# Designing a minibinder against a bacterial DUF4387 domain-containing protein

Target, a bacterial DUF4387 domain-containing protein: MAKLWQVTKLIRSKNSGPFELTFDIIFKERAVYEKVRDAKLINAEWFGKTYRMKPGLVAIINYDAATAIKITIPRPVISGDIDDGDVFGGQQYGPLVDLEVPA

Starting binder: GKKYRVDVDLTFLPEGNKLGAIIVKVFVEDEDGNIIEFEETLYPDEETGLLTKTMTRETEYFTVTVTVTADSNNPSNLIIEVEVN

Modelled complex:
Amino acid sequence: MAKLWQVTKLIRSKNSGPFELTFDIIFKERAVYEKVRDAKLINAEWFGKTYRMKPGLVAIINYDAATAIKITIPRPVISGDIDDGDVFGGQQYGPLVDLEVPA
Amino acid sequence: GKKYRVDVDLTFLPEGNKLGAIIVKVFVEDEDGNIIEFEETLYPDEETGLLTKTMTRETEYFTVTVTVTADSNNPSNLIIEVEVN
Repeated sequence: MAKLWQVTKLIRSKNSGPFELTFDIIFKERAVYEKVRDAKLINAEWFGKTYRMKPGLVAIINYDAATAIKITIPRPVISGDIDDGDVFGGQQYGPLVDLEVPA
Repeated sequence: GKKYRVDVDLTFLPEGNKLGAIIVKVFVEDEDGNIIEFEETLYPDEETGLLTKTMTRETEYFTVTVTVTADSNNPSNLIIEVEVN
């Protein structure tokens, strides 16, 4: 077993407009990508528990040619608006980095 | 006080058996449509694995301060704080 970050070239979290958060995961090796894809280790139920939302709101797309998985969810904090002097902070991809996967 | 829209994008680029680079892209917009946007590539210290970096951008309209705290040995503990004045 390994952590997800150990088997990936890239993990990215990106705001997709004011209401959506997108994750991109690009794997180092096709064999690991196929294990993760086929076992559905990255799934709507996991995101629902981790980000406290309905699984039906989670979109997952596998890009086989790129050995990549894209996930789009509703942004947990709508729009990120802050008042003058306030501090905005967060950890957008933290739970994914340490997800355990077959090595 | 004034309100600001804040967006932060994070890219995590592992290198070999190490955490590697962290790319942070920050976008801040005030109520009048004035924007501060920037991107930085950060590297935790090779010996300790630790990173604390404060980045400041200022225009005549407002100032953005971003602090990134990271630990290559505990990547899930990454913290990004954005303050706008």

All structures and effects on binding described here are computed, and none has been tested experimentally.

## Around target Y93

Problem: Binder L78, in a loop, rests against target Y93. What does L78W do to binding?

Solution: It is predicted to weaken binding greatly. The complex has no reliable modelled arrangement, so the new contacts are unknown. Tryptophan may be too bulky for the space leucine occupies. The starting design remains the running best.

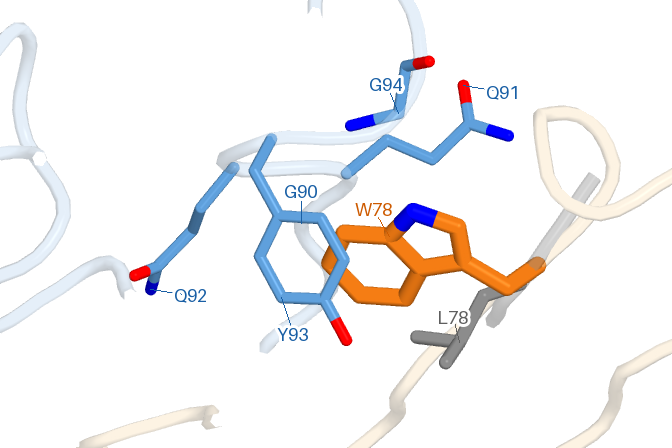
L78W beside target G90 through G94, with the old side chain gray, the new one orange and target residues blue. Dashes in these pictures mark polar contacts in a single prediction; only those that persist from model to model count as bonds in the text.

Problem: Binder L10, in strand 1, pairs its backbone with target S13 and lies against target Y93. Would the binder bind better or worse after L10E?

Solution: Worse, by prediction, so L10 stays. Glutamate keeps those contacts, touches target Q92 and adds a hydrogen bond from its backbone to Y93. Elsewhere, binder V82 and V84 lose their packing against target F88 and I82. Partly burying a charge probably costs more than the additions repay.

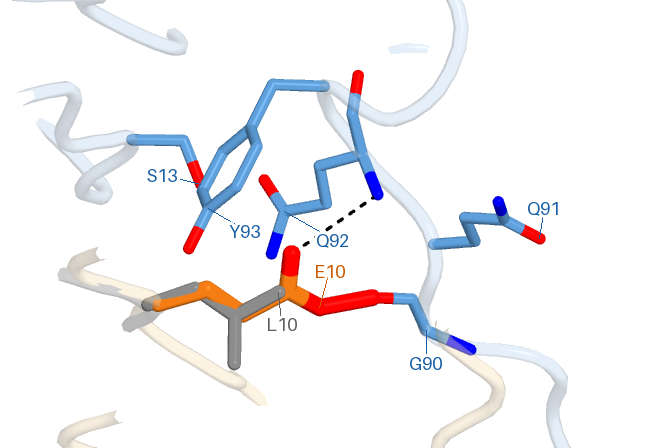
L10E with target S13, Q92 and Y93.

Problem: L10Y puts an aromatic ring at the same site by target S13 and Y93. Is that a gain or a loss, in your view?

Solution: A predicted loss, and it is dropped. Tyrosine keeps the backbone pairing, packs against both residues and hydrogen-bonds to the Y93 backbone. Added contacts need not mean a better fit: the ring may crowd this site.

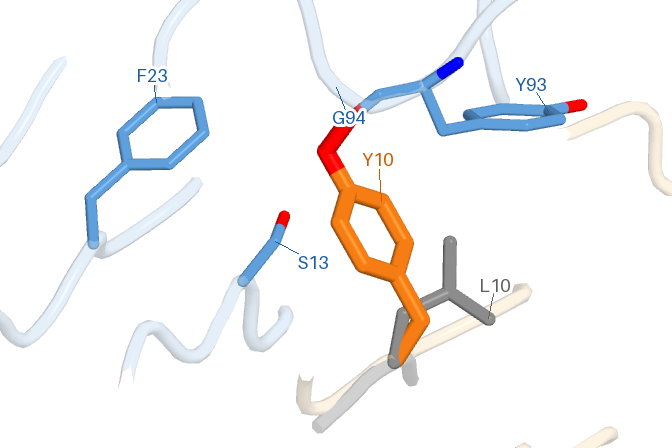
L10Y with target S13, F23, Y93 and G94.

Problem: Return to binder L78, the loop leucine against target Y93. Could L78Y boost binding?

Solution: No, it is expected to reduce binding, and L78 stays. Tyrosine touches target Y93 and G94 and hydrogen-bonds to their backbones, but binder V84 loses target I82. With tryptophan faring worse still, size is a plausible limit here.

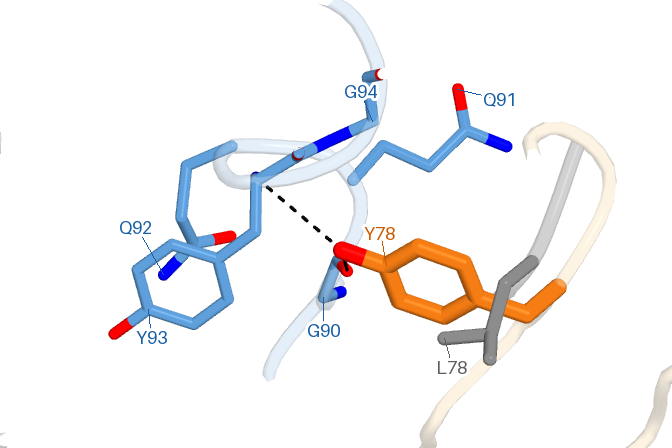
L78Y beside target G90 through G94.

Problem: Binder F12, in strand 1, nestles among target W5, I11, Y93 and V97 and pairs its backbone with I11. What does F12L do to binding?

Solution: It strengthens predicted binding, and F12L enters the running best. Leucine keeps only the backbone pairing, while binder D9 gains a hydrogen bond to target N15 and binder V6 loses target F88. These contacts do not readily explain the gain; perhaps a smaller side chain lets the strand settle more comfortably.

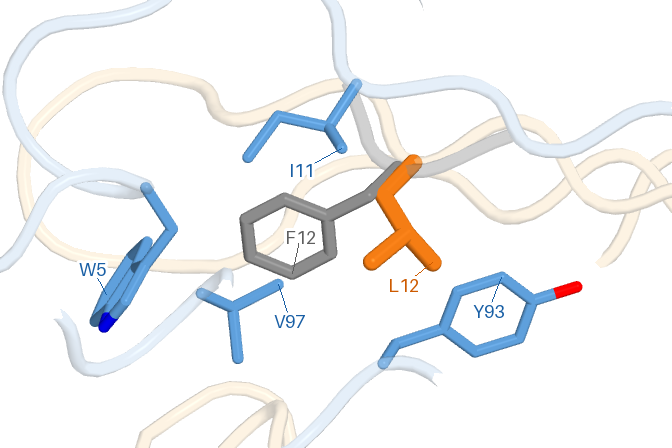
F12L among target W5, I11, Y93 and V97.

## The binder's termini and strand 2

Problem: Binder V84, in strand 6, shares a backbone hydrogen bond with target G85. Would binding be better or worse after V84I?

Solution: Neither; it is predicted to be similar, so V84 stays. Isoleucine makes the same bond, which does not involve the side chain, and binder Y4 picks up target D83. The extra carbon seems to offer little.

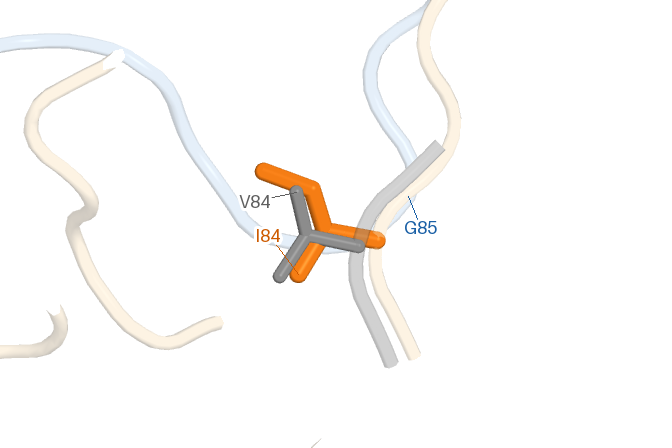
V84I beside target G85.

Problem: Binder G1, in the N-terminal loop, only grazes target D84. Would you call G1L a gain or a loss?

Solution: A loss, as modelled, so G1 stays. Leucine finds no lasting partner, and the backbones of binder V6 and V8 lose hydrogen bonds to target R75 and N15. The replacement may disturb how strand 1 sits.

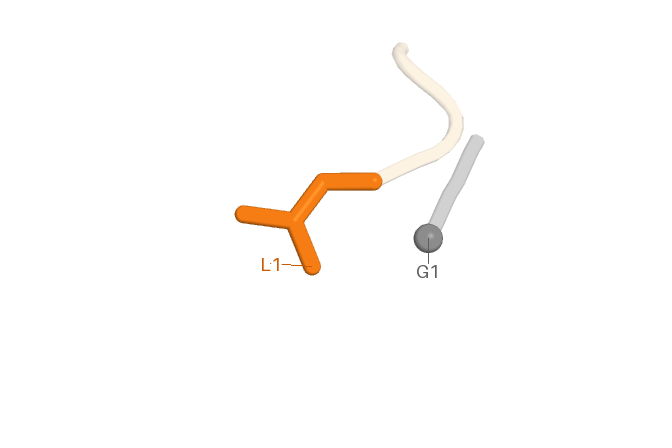
G1L, with the old binder laid onto the new pose and no target residue close enough to draw.

Problem: Binder E83, in strand 6, makes only glancing contact with target D86. Could E83D improve binding?

Solution: No, binding is expected to stay level, and E83 is retained. Aspartate hydrogen-bonds to the backbone of target G85. The charge is unchanged, and the new bond may merely replace one with water.

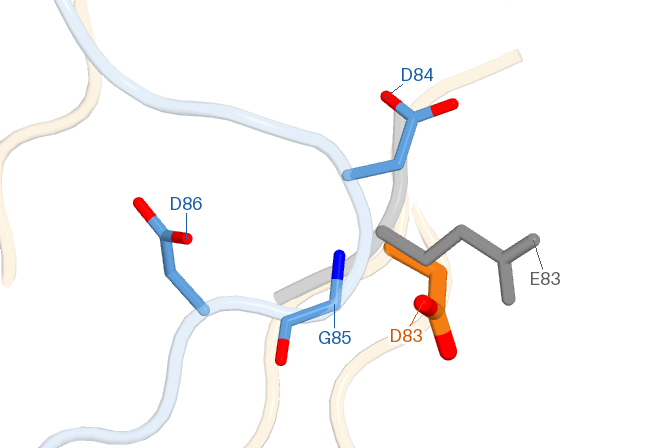
E83D with target D84, G85 and D86.

Problem: Binder K25, in strand 2, has no persistent contact with the target. What does the charge reversal K25E do?

Solution: It strengthens computed binding and joins F12L in the running best. Glutamate has no regular partner either, but binder V6 regains target F88 and binder P14 reaches target T8. Target K14 lies nearby, so turning repulsion into attraction may help at a distance.

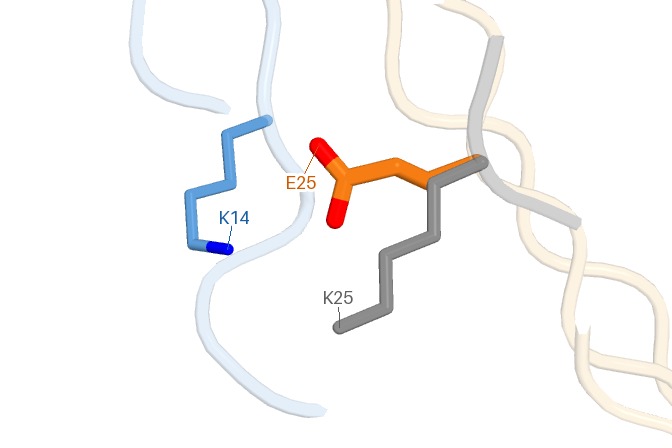
K25E with target K14.

Problem: Binder E81, in strand 6, leans on target V87. Would the binder hold better or worse after E81T?

Solution: Neither, according to the prediction, so E81 stays. Threonine still meets V87, though binder V84 loses target I82. The V87 contact apparently needs neither glutamate's length nor its charge.

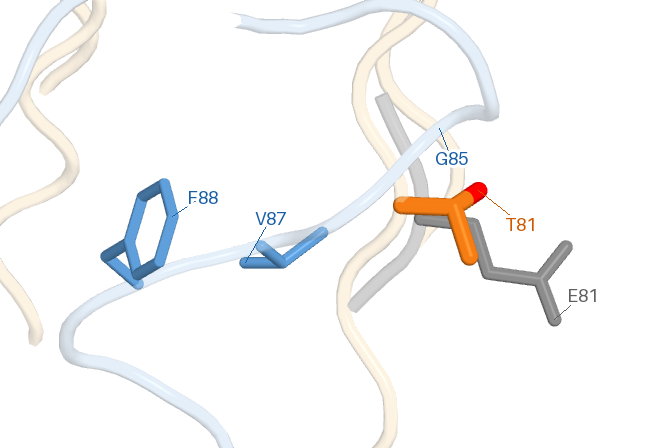
E81T with target G85, V87 and F88.

Problem: In the running best, binder V84 now touches target I82 besides pairing with target G85. In this setting, is V84I a gain or a loss?

Solution: A predicted wash, and valine stays. Isoleucine keeps the G85 bond but loses I82. The backbones of binder S76 and L78 gain hydrogen bonds to target Q91, and that of binder L10 to target Y93. These changes may offset one another.

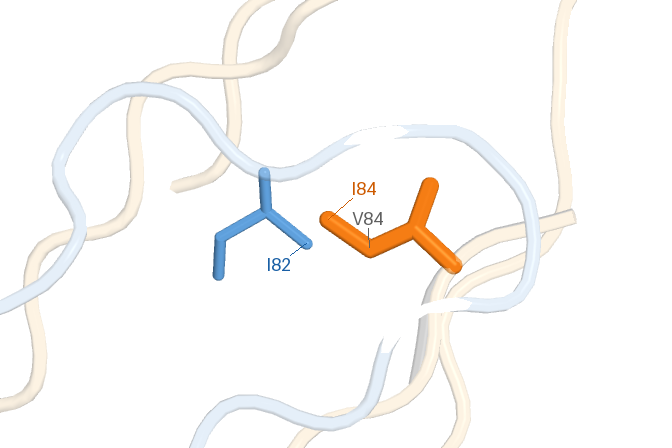
V84I beside target I82.

## Along binder strand 1

Problem: Binder L10 still pairs with target S13 and sits against target Y93. Could L10H tighten binding?

Solution: No, it is predicted to loosen it, and is discarded. Histidine keeps the pairing, touches target G89 and Y93 and hydrogen-bonds to Y93. However, binder D7 and V84 lose packing against target N15 and I82. As with tyrosine, a rigid ring bearing a polar group may fit awkwardly.

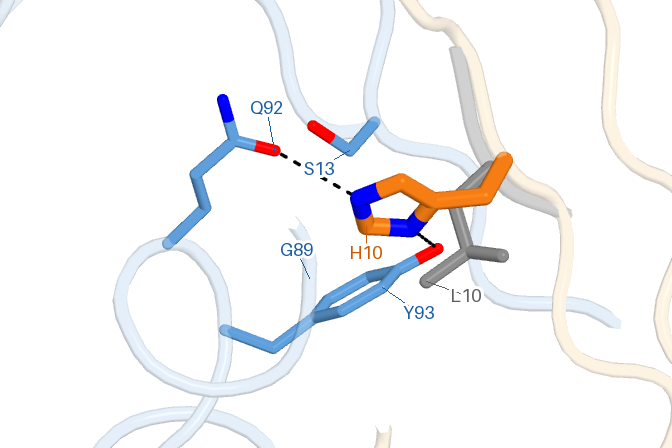
L10H with target S13, G89, Q92 and Y93.

Problem: Binder D9, in strand 1, lies along target K14 and hydrogen-bonds to both the backbone and side chain of target N15. What does D9N do to binding?

Solution: It weakens modelled binding, so D9 stays. Asparagine preserves all those contacts, although binder P14 loses target T8. Since the shape hardly changes, the likely cause is the missing negative charge beside K14, in keeping with the K25E round.

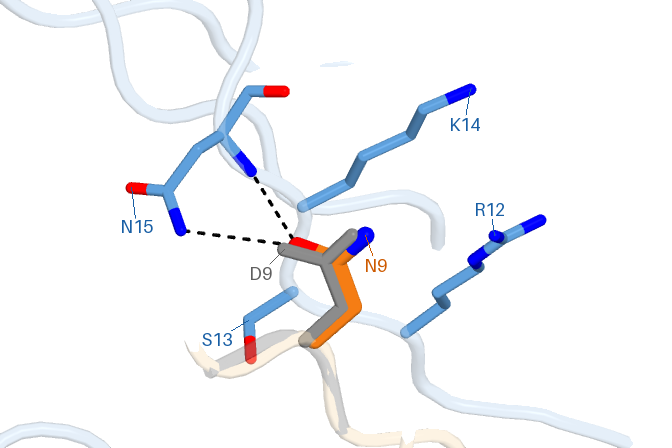
D9N along target R12 through N15.

Problem: L10S puts a small hydroxyl-bearing side chain in place of the binder leucine by target S13 and Y93. Does the binder fare better or worse?

Solution: Neither; predicted binding is similar, and L10 remains. Serine keeps the S13 pairing and trades packing against Y93 for hydrogen bonds. Binder L78 gains contact with target Q92, while binder D7 loses its salt bridge to target R75. The site seems to tolerate a small polar group better than a ring or a negative charge.

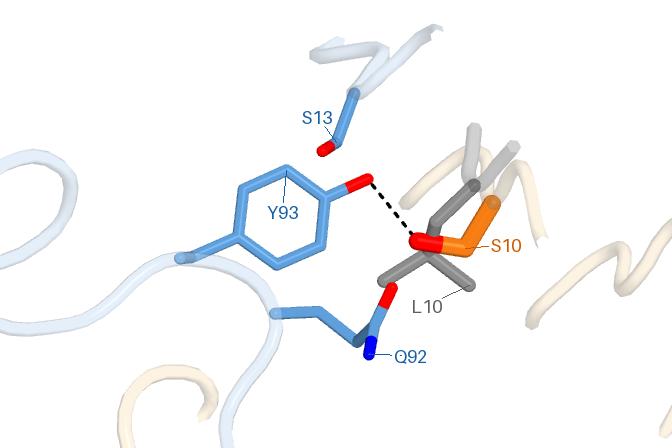
L10S with target S13, Q92 and Y93.

## The loop beside target W5

Problem: Binder P14, just beyond strand 1, presses against target W5 and T8. Do you judge P14G a gain or a loss?

Solution: A large predicted loss, so proline stays. Glycine forms a backbone hydrogen bond with target K9 but gives up both packing contacts. Removing the ring probably uncovers part of W5 and makes the loop floppier.

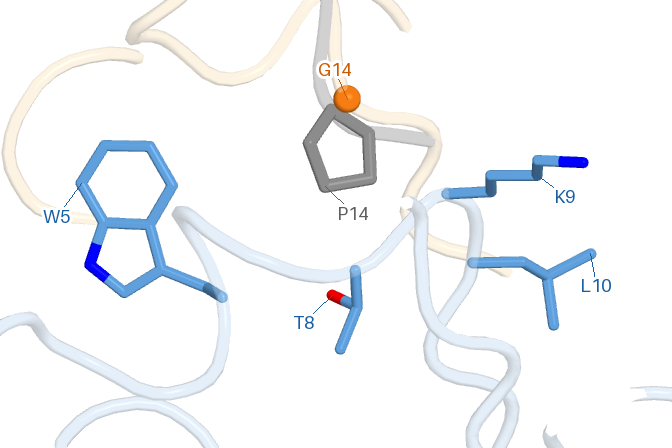
P14G with target W5, T8, K9 and L10.

Problem: Take the same binder proline against target W5 and T8. Could P14T boost binding?

Solution: No, computed binding holds level, and P14 is kept. Threonine touches target W5 and K28, hydrogen-bonds to the W5 and T8 backbones, and pairs with target K9. Set beside glycine, this suggests that a side chain reaching W5 matters more than proline itself.

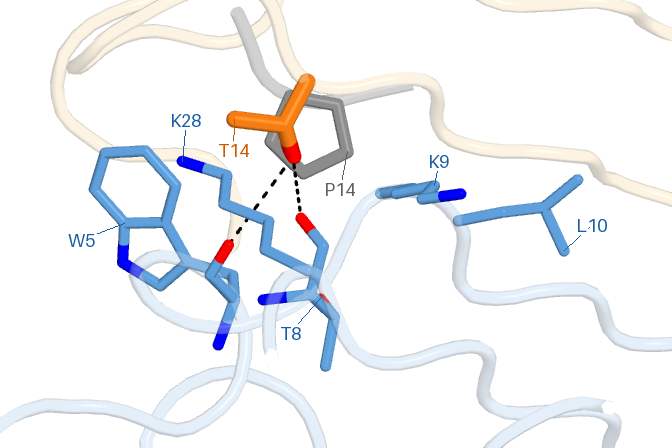
P14T with target W5, T8, K9 and K28.

## Binder strands 5 and 6

Problem: Binder A70, in strand 5, makes no sustained contact with the target. What does A70M do to binding?

Solution: It strengthens predicted binding and joins the running best. Methionine also stays off the interface. Binder L19 now meets target W5, binder P75 gains packing against target V97 while leaving W5, and the binder V8 backbone bonds to target Q92. Contacts with target T8 and G94 lapse. The effect looks indirect, perhaps a repacking of the binder that repositions its loops.

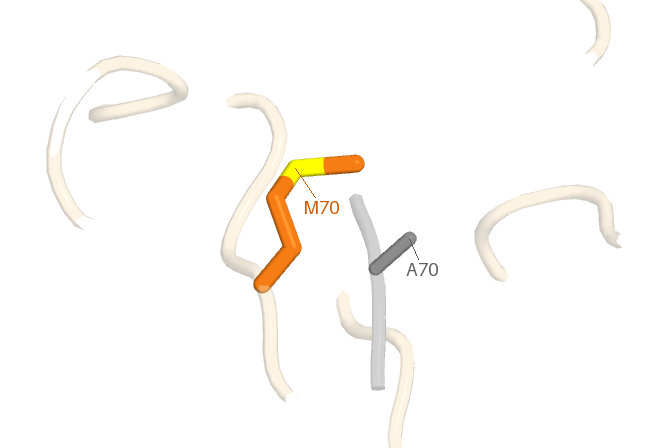
A70M, with no target residue near enough to draw.

Problem: Binder V84, in strand 6, now only brushes target D84 and G85. Would the binder grip more tightly or more loosely after V84I?

Solution: Neither; binding is expected to be similar, and V84 stays. Isoleucine makes a backbone hydrogen bond with G85, but this position again seems indifferent to the choice between these branched side chains.

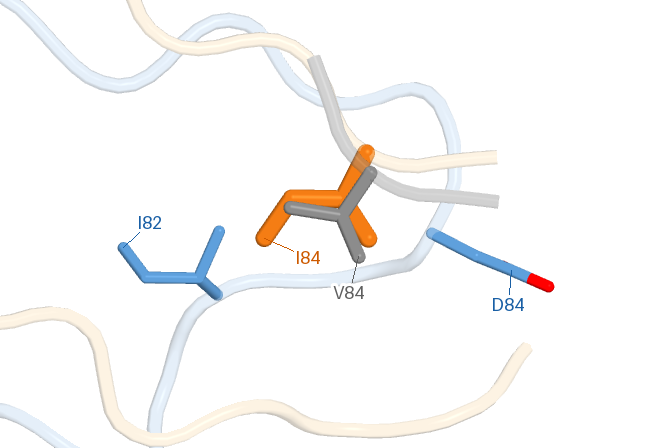
V84I with target I82 and D84.

## What this target wants

The overall best design carries F12L+K25E+A70M and is predicted to bind far better than the start.

Its sequence: GKKYRVDVDLTLLPEGNKLGAIIVEVFVEDEDGNIIEFEETLYPDEETGLLTKTMTRETEYFTVTVTVTMDSNNPSNLIIEVEVN

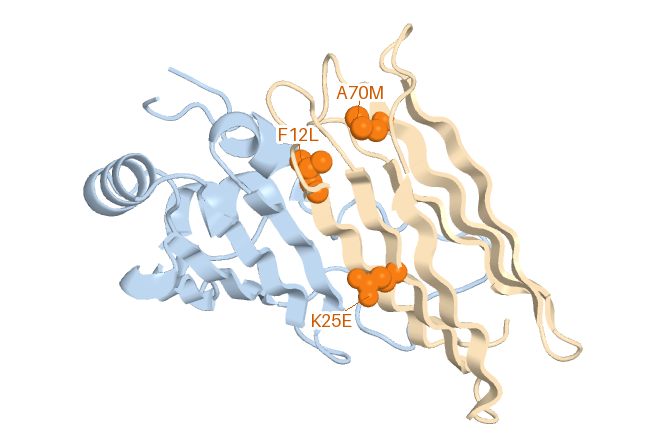
The whole final complex, with the target pale blue, the binder pale orange and the replaced side chains as orange spheres.

The predictions favor an interface built on backbone hydrogen bonds. Binder strand 1 runs along target I11 to N15, while binder I80 and V82 pair with target F88 and D86, having begun opposite G90 and F88. Nonpolar side chains complete the fit: binder V6, V8 and V82 cover target F88, and binder L10, L12 and L78 surround target Y93.

Around Y93, the predictions favor moderate size. Leucine does better than every aromatic residue compared with it at binder positions 10, 12 and 78; position 10 also tolerates serine but disfavors glutamate. Near target K14, they favor acidic residues at binder positions 9 and 25. Target W5 appears to want a side chain from binder position 14, with proline or threonine serving and glycine best avoided.

Away from direct contact, the predictions prefer methionine to alanine at binder position 70 and glycine to leucine at position 1. The replacements tried at 81, 83 and 84 make little difference. Above all, the predictions favor suitable size and charge over extra hydrogen bonds, which several of the designs expected to bind more weakly also gain.